Target, a putative acetyltransferase from Orbus: MVIRQALKSDHPDLLALWSRSVTVTHDFLTAQDIAHLYQGLQDQWLDAVQLWVLETSERIVGFIGFDDNKVEMLFIDDGYQGKGYGTQLIDFAKQRSGLLRLDVNEQNPQALAFYQQQGFTIEGYSETDFQGNPFPLLHLLYRQ

Starting design, a 64-residue minibinder: MTLSELLDEIERMFREGRDEEEVENWAQRQLYKHFGIPPYSNPDDPKALIFRFVMAFVKRRARQ

Co-folded model of the target and the binder:
């Protein structure tokens, strides 16, 4: 297993990996929708985040994206989930930076539990309004 | 509703002179109603990128 910085030439594979994840869980996206997302995500990735890939035997199985010390993206290929690869990418992030941040919707206890098991703690929250109802966003912190 | 139809409607709303906050709120409602995509999500949720993409689309069109 190798974690390396993503190359521009990796972007098609990363988008395909993300697309498989969203297609497996949500079959409502048309091919035209995927093409629109592909172009928009490609532009955002170039401008907004640093990408690192987890690679095995010349296959990318996952990637992580940072904006400074904030984890913005963490995706594992559909066929490779449940093998500890998400933890490996988080451990890499911890070694890269002794301070990490990320956000989780309060209404997602499984994601919260996963990150708490990785040593993140709740640092705070922001009230967000969605259709006039509270939709709190938890701010998680990892500090070495 | 498809994502392409959502994006087309956003453009139409701006051509009608709707402000950014109004269009943003409308788009968030459609994402939840038709796609099951809530605002703001964790980094391992693939739907979070769709949400961020649509919000960025709204912001870009508001400046035009």
């Amino acid at each position: 297993m190798v974690i390396r910085q993503a190359l521009k030439s990796d972007h098609p594979d990363l988008l395909a990996l993300w697309s498989r994840s969203v297609t497996v869980t949500h079959d409502f996206l048309t091919a035209q929708d995927i093409a629109h997302l592909y172009q928009g995500l490609q532009d955002q990735w170039l401008d907004a985040v640093q990408l690192w890939v987890l690679e095995t035997s010349e296959r990318i199985v996952g990637f992580i994206g940072f904006d400074d010390n904030k984890v913005e993206m963490l995706f594992i290929d559909d066929g490779y989930q449940g093998k500890g690869y998400g933890t490996q990418l988080i451990d890499f992030a911890k070694q890269r930076s002794g301070l990490l941040r990320l956000d989780v919707n309060e209404q997602n206890p499984q994601a919260l539990a996963f990150y708490q098991q990785q040593g993140f703690t709740i640092e705070g929250y922001s009230e967000t309004d969605f259709q006039g109802n509270p939709f709190p966003l938890l701010h998680l912190l990892y500090r070495q | 509703m498809t994502l392409s139809e959502l994006l087309d409607e956003i453009e139409r709303m701006f051509r009608e002179g709707r402000d950014e906050e109004e269009v943003e709120n409308w788009a968030q409602r459609q994402l939840y109603k038709h796609f099951g995509i809530p605002p703001y999500s964790n980094p391992d949720d693939p739907k979070a990128l769709i949400f961020r993409f649509v919000m960025a689309f709204v912001k870009r069109r508001a400046r035009q």

The site on the target had a largely hydrophobic core formed by W18, L37, L41, M73 and F75. Around it lay the polar helix residues D33 and H36, a strand offering backbone hydrogen bonds at E72 and L74, and loops carrying N108, F130 and F135. The binder met this surface with its three helices and the loop between helices 2 and 3.

All structures described here, and every gain, loss or lack of change in binding, were computed rather than measured.

## Trial 1: L7Y/Q28V

Binder L7, in helix 1, lay against target H36, while binder Q28, in helix 2, rested on target F130. Mutating them to tyrosine and valine was predicted to be harmless but no help, so the starting design was retained. The valine still met F130, whereas the tyrosine only grazed target L37. The binder's loop lost its backbone hydrogen bonds to target N105, and binder F53 reached target L41, so losses and gains may have balanced.

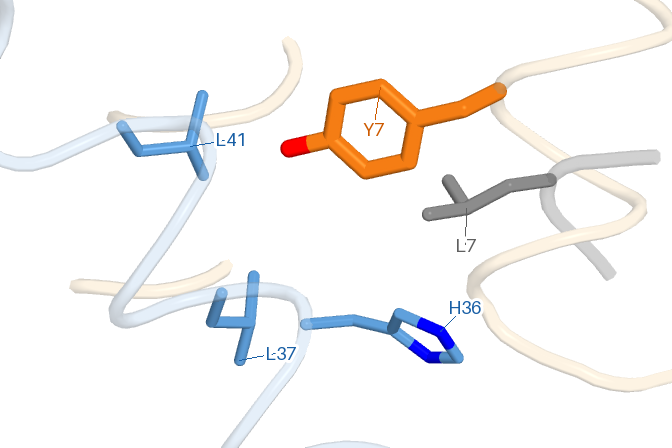
L7Y near target H36, L37 and L41, with the old side chain in gray, the new one in orange and target residues in blue. Here and below, any dashes link polar atoms that lie close in one sampled model; some don't hold up in repeat predictions, and the text doesn't count them.

## Trial 2: A56I/F57I

Both mutations placed isoleucine in helix 3, where A56 had only brushed target Q44 and F57 had no consistent partner. Predicted binding became much stronger, and this became the best design so far, with both mutations carried forward. Binder I56 packed against target L41 and W45, and binder I57 against target G40 and L41. The branched side chains probably covered a hydrophobic patch that had been underused, although their separate contributions were not resolved.

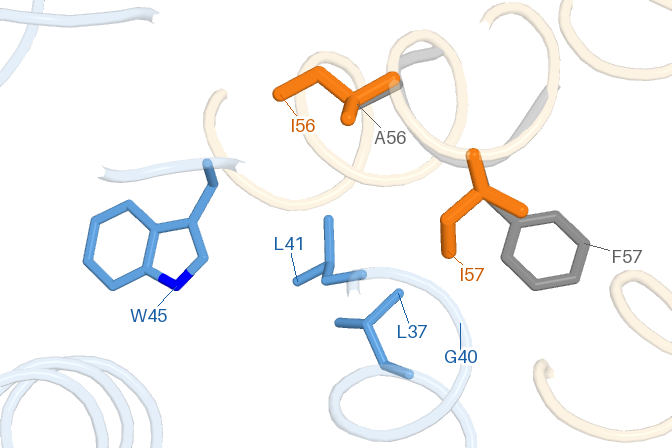
A56I/F57I with target L37, G40, L41 and W45, the old binder overlaid on the new pose.

## Trial 3: K47Y

Binder K47, early in helix 3, leaned on target H26. A tyrosine here was predicted to be very harmful. The ring still touched H26, but over in helix 1, binder L3 left target L29 and binder S4 lost its hydrogen bonds to target D33. Lysine's charge or flexibility may have helped seat the binder, though the local contacts did not explain so large an effect.

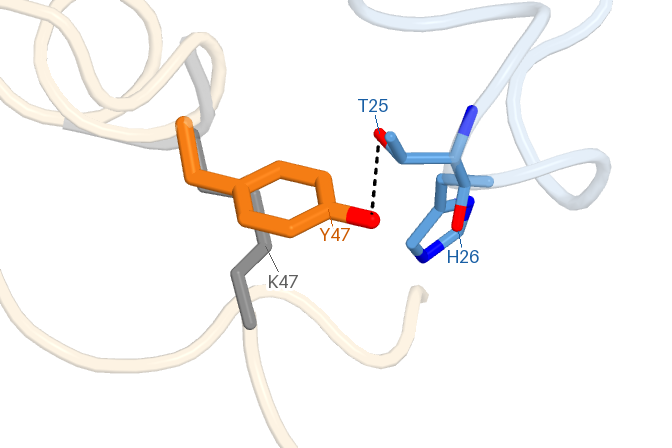
K47Y beside target T25 and H26.

## Trial 4: N42L/D44W

In the binder's loop, N42 hydrogen-bonded to target N108 and touched target V104 and A111, while D44 hydrogen-bonded to target Y115. With leucine and tryptophan in their places, predicted binding was much weaker. The leucine moved to target Q110, the tryptophan to target Q81 and F114, and the whole binder shifted. Neither side chain reproduced the original hydrogen bonds, suggesting that hydrophobic bulk was a poor substitute for well-placed polar groups.

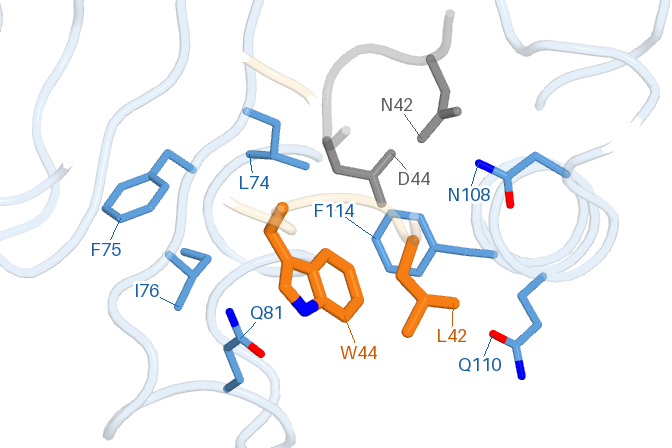
N42L/D44W among target residues including Q81, N108, Q110 and F114.

## Trial 5: Y40N/P43I

Binder Y40 touched target L137. Binder P43 nestled among target V71, E72, M73, L102 and Y115, its backbone hydrogen-bonded to that of target L74. The pair of mutations was predicted to be harmful. The asparagine kept L137 and the isoleucine kept the backbone bond, but position 43 no longer met M73 or Y115, and binder D44 lost its bond to Y115. Proline's compact ring may have held the loop in shape, though Y40N could also have contributed.

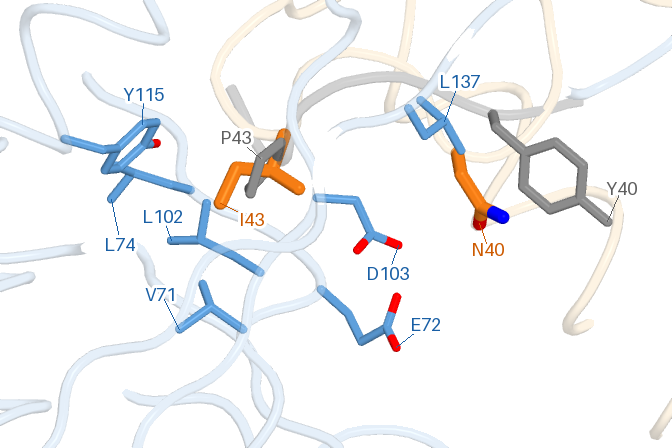
Y40N/P43I with target residues including V71, E72, L74, L102, Y115 and L137.

## Trial 6: S4E/R60Q

Binder S4 hydrogen-bonded to target D33 and H36. Binder R60 hydrogen-bonded to the target at Q42 and the G40 backbone, and lay along Q42 and Q44. Predicted binding was far weaker after the double mutation. The glutamate held on to H36 but not D33, and the glutamine only skimmed target A48. Loss of polar anchors near both ends of the binder's chain was the likely cause.

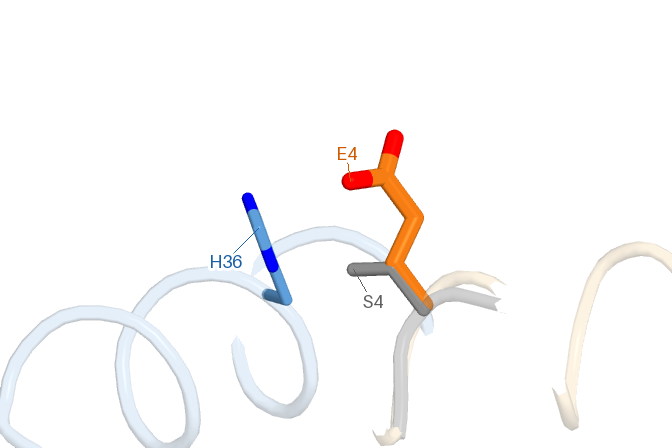
S4E beside target H36, the old binder overlaid on the new pose.

## Trial 7: K47P/R60W

Proline replaced binder K47, the neighbor of target H26, and tryptophan replaced binder R60, which engaged target G40, Q42 and Q44. Together they were predicted to be very harmful. The binder changed position, leaving the proline without a stable partner and the tryptophan on target A48. Proline lacks a backbone NH and may have disturbed helix 3, while tryptophan did not restore arginine's hydrogen bonds. Either could have been responsible.

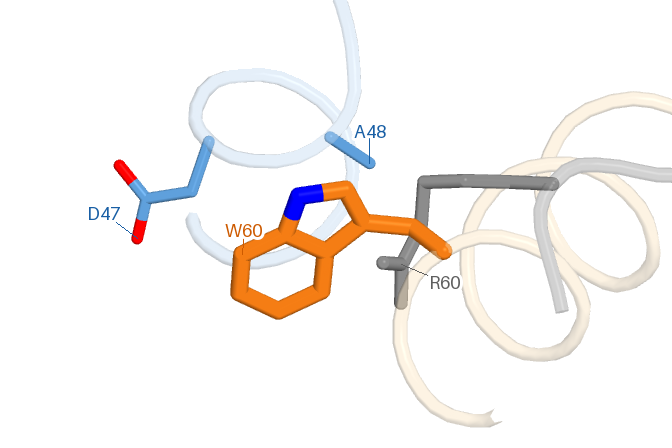
R60W near target D47 and A48, the old binder overlaid on the new pose.

## Trial 8: N42S

This mutation shortened binder N42, which sat against target V104 and A111 and hydrogen-bonded to target N108. Predicted binding weakened. Serine kept V104 and the N108 bond but lost A111, and binder S4 no longer bonded to target D33. New hydrogen bonds from binder S41 to target N105 and N108 apparently did not compensate, so asparagine's reach may have mattered along with its polarity.

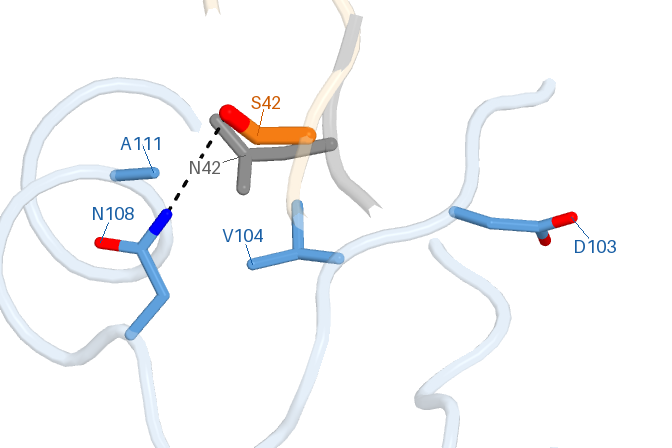
N42S with target D103, V104, N108 and A111.

## Trial 9: L3A/K47Y

Binder L3, which packed against target L29, D33 and L37, was cut to alanine, and tyrosine again replaced binder K47 beside target H26. The combination was predicted to be very harmful. The binder could not be placed reliably, so no new contacts could be read. Since K47Y had been very damaging alone, this trial said little about L3A.

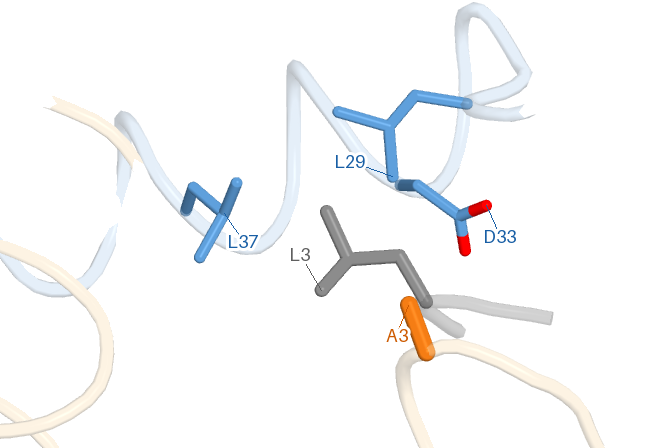
L3A with target L29, D33 and L37.

## Trial 10: L49S

Binder L49, in helix 3, contacted target W18, M73 and F75. With serine there, predicted binding was essentially unchanged, and the mutation was not carried forward. The serine still touched W18 and F75 and added a hydrogen bond to W18, while binder P46 lost its backbone bond to that residue. Binder F53 picked up M73. These new contacts plausibly offset the missing hydrophobic bulk.

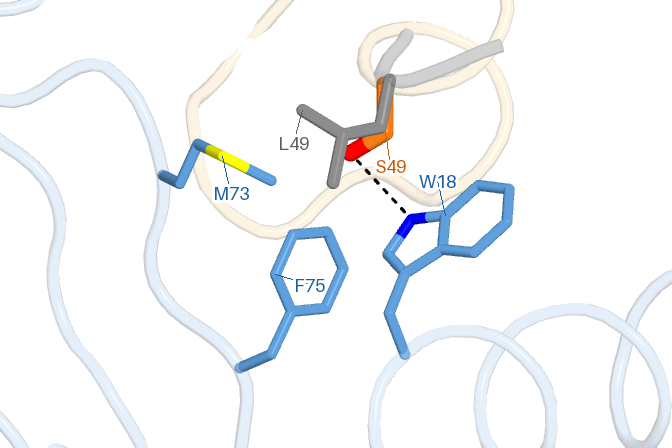
L49S with target W18, M73 and F75.

## Trial 11: S4E

Here the only mutation was at binder S4, the hydrogen-bond partner of target D33 and H36. It was predicted to be harmful. The glutamate scarcely reached H36, and binder L7 came away from target H36 and L37. A longer, negative side chain probably fitted poorly beside the acidic D33. The penalty was smaller than in trial 6, suggesting that R60Q had added harm of its own there.

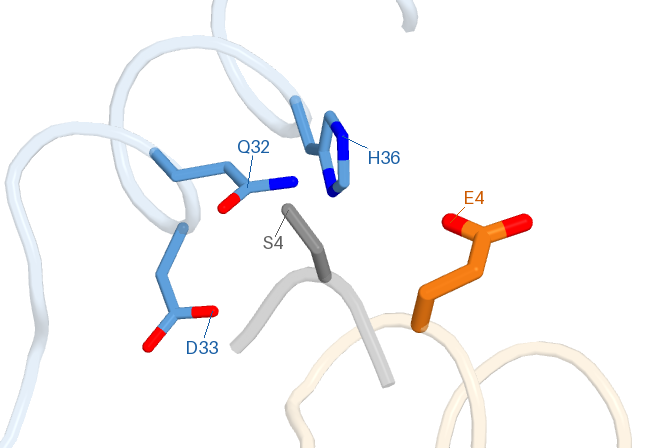
S4E near target Q32, D33 and H36.

## Trial 12: K47I

Isoleucine took the place of binder K47 against target H26. Much weaker binding was predicted. The new side chain reached target V22 and L29 as well as H26, but the binder shifted and its L3 lost target L29 and D33. As with tyrosine and proline, a stiffer, uncharged residue seemed unable to stand in for lysine, even with extra local packing.

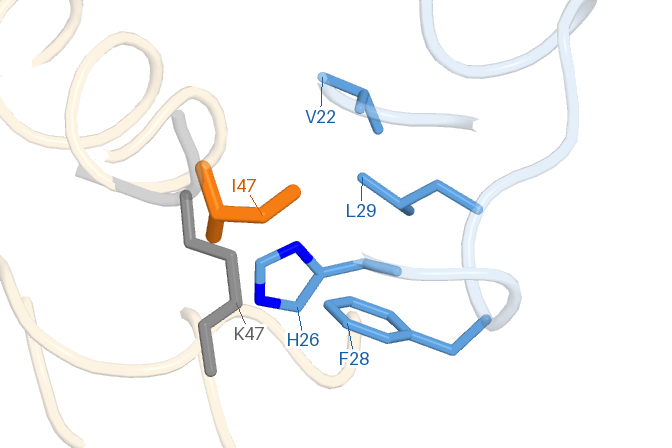
K47I among target V22, H26, F28 and L29.

## Trial 13: R29K/V54Q

Binder R29, in helix 2, rested on target Q131, and binder V54, in helix 3, made only glancing contact with target L37. Mutating both was predicted to be very harmful. The lysine just brushed target D129, the glutamine remained marginal at L37, and the binder settled differently. Losing the Q131 contact may have mattered, or glutamine may have upset packing within the binder; the contacts did not settle which.

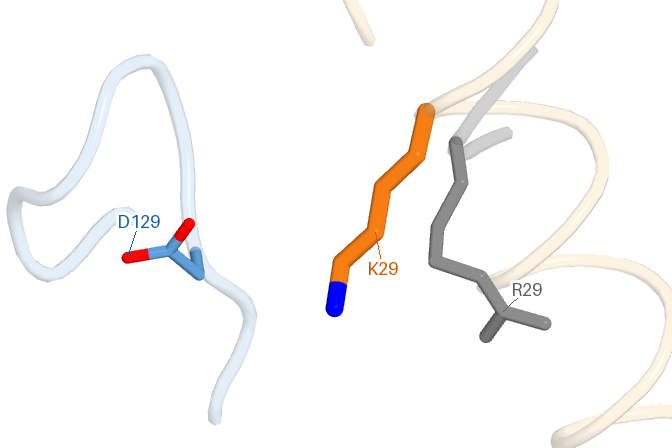
R29K near target D129, the old binder overlaid on the new pose.

## Trial 14: L49A

Binder L49, against target W18, M73 and F75, was now trimmed to alanine. Predicted binding was far weaker. Alanine kept W18 and F75 but lost M73, helix 1 loosened at target H36 and L37, and binder R52 came near the similarly positive target K70. Size alone could not explain this, because serine had been tolerated. More likely, alanine gave up leucine's packing without offering serine's hydrogen bond in return.

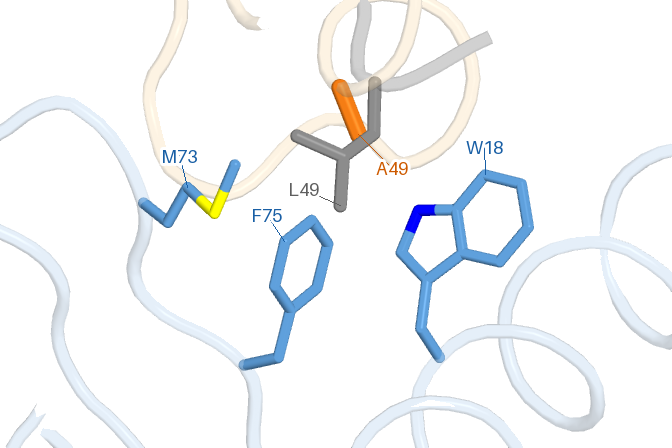
L49A with target W18, M73 and F75.

## Trial 15: L7I

Binder L7 lay across target H36 and L37. Exchanging it for its isomer, isoleucine, was predicted to be harmful. Only a faint contact with L37 remained, and binder F53 also lost L37. Isoleucine branches closer to the backbone than leucine, and that shape probably filled the space between the helices less well.

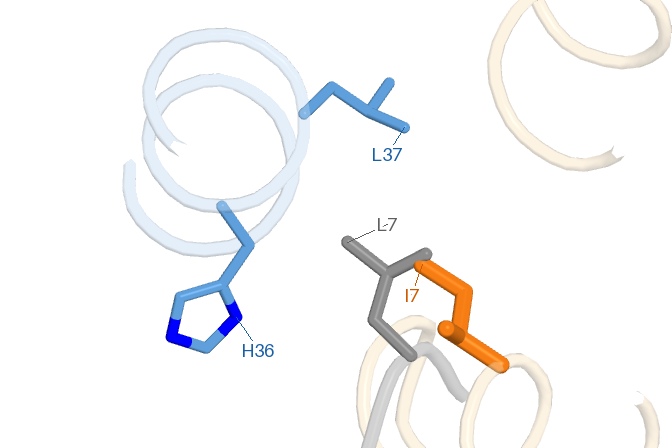
L7I beside target H36 and L37.

## Trial 16: Q28L/R60E

Binder Q28 touched target F130, and binder R60 engaged target G40, Q42 and Q44. Leucine and glutamate at these positions gave weaker predicted binding. The leucine stayed on F130, but the glutamate kept only Q44 and lost the hydrogen bonds. A carboxylate cannot donate to a backbone carbonyl as arginine can, which made R60E the likelier cause, although it was not tested alone.

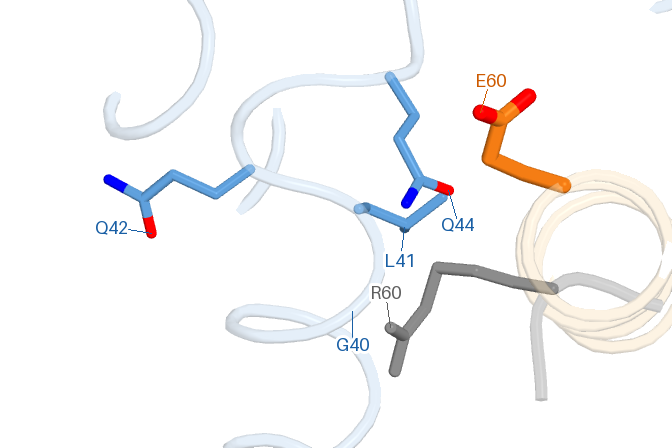
R60E with target G40, L41, Q42 and Q44.

## Trial 17: L7M

The unbranched methionine replaced binder L7 on target H36 and L37. This mutation was predicted to be harmful. Methionine retained those partners, yet binder L3 lost target L29 and binder S4 lost its hydrogen bonds to target D33. Leucine's particular shape may have helped position the start of helix 1.

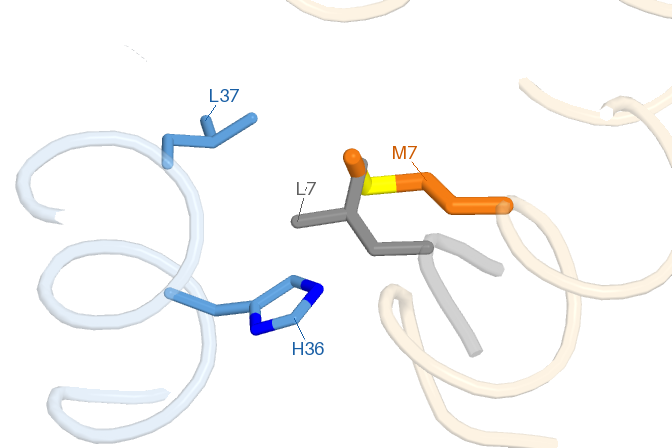
L7M beside target H36 and L37.

## Trial 18: I50L

Binder I50, in helix 3, packed against target W18, V22 and L29. Leucine here was predicted to be helpful, and the mutation joined A56I/F57I in the best design so far. The leucine itself touched only W18, but binder F35 and I37 now met target V24, and the backbone of binder H34 hydrogen-bonded to target T25. The benefit was probably indirect, with the altered branching letting helix 2 and the adjoining loop settle onto the target.

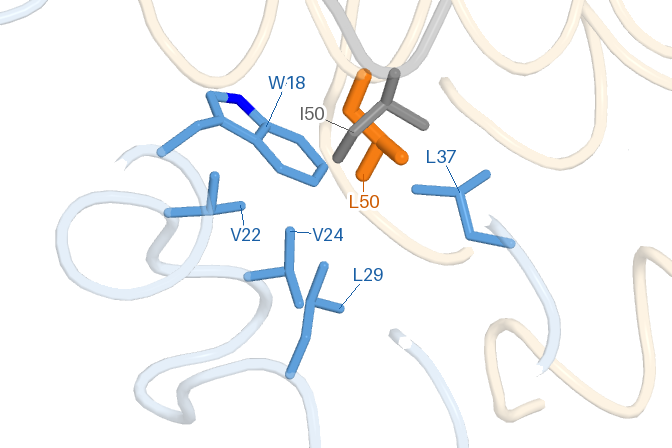
I50L among target W18, V22, V24, L29 and L37.

## Trial 19: L3A

In the design now carrying I50L, binder L3 still contacted target L29, D33 and L37. Reducing it to alanine made predicted binding much weaker. Only the D33 contact survived, and helix 2 lost contacts with target V24, T25 and F130. With no accompanying mutation, this result pointed to L3 as a hydrophobic anchor whose influence extended beyond its own helix.

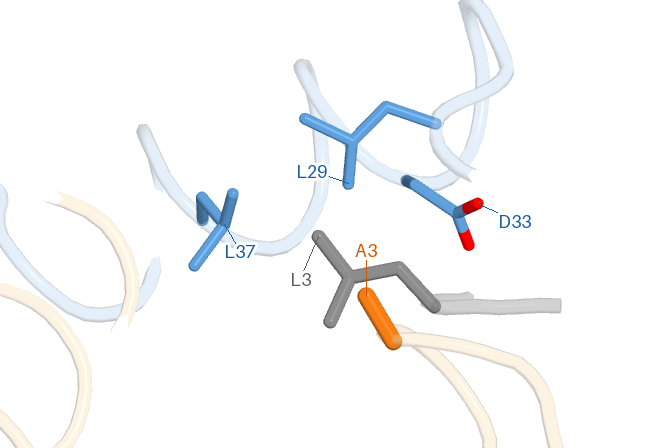
L3A near target L29, D33 and L37.

## The resulting design

The best design overall carried I50L/A56I/F57I, and its predicted binding was much stronger than that of the starting design. Its interface was modelled with confidence.

Final sequence: MTLSELLDEIERMFREGRDEEEVENWAQRQLYKHFGIPPYSNPDDPKALLFRFVMIIVKRRARQ

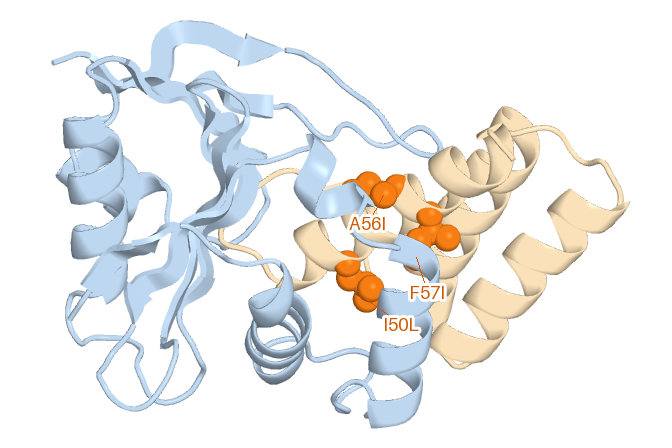
The whole final complex, with the target in pale blue, the binder in pale orange and the side chains of I50L/A56I/F57I as orange spheres.

## What this target wants

The predictions favored a hydrophobic face on binder helix 3, with F53 against target L15, W18, L37, L41 and W45. The largest gain came from placing isoleucines together at binder positions 56 and 57, over target G40, L41 and W45. Leucine was preferred to isoleucine at binder position 50, beside target W18. Binder position 49 accepted leucine for packing or serine for hydrogen bonding, but not alanine.

On binder helix 1, the predictions favored leucines at positions 3 and 7 and a small hydrogen-bonding serine at 4, facing target L29, D33, H36 and L37. These contacts often slipped in unfavorable trials, even when the mutation lay elsewhere. Lysine was preferred at binder position 47 and asparagine at 42. Binder P43, D44 and R60, which hydrogen-bonded to target L74, Y115 and Q42 respectively, also appeared worth keeping, though that evidence came only from paired mutations.

The predictions argued against shrinking binder L3, putting an acid beside target D33, replacing binder K47 with a hydrophobic or aromatic residue, swapping the loop's polar residues for bulky ones, and combining R29K/V54Q. Hydrophobic side chains were predicted to help most where they filled an underused patch and left the surrounding polar anchors largely in place.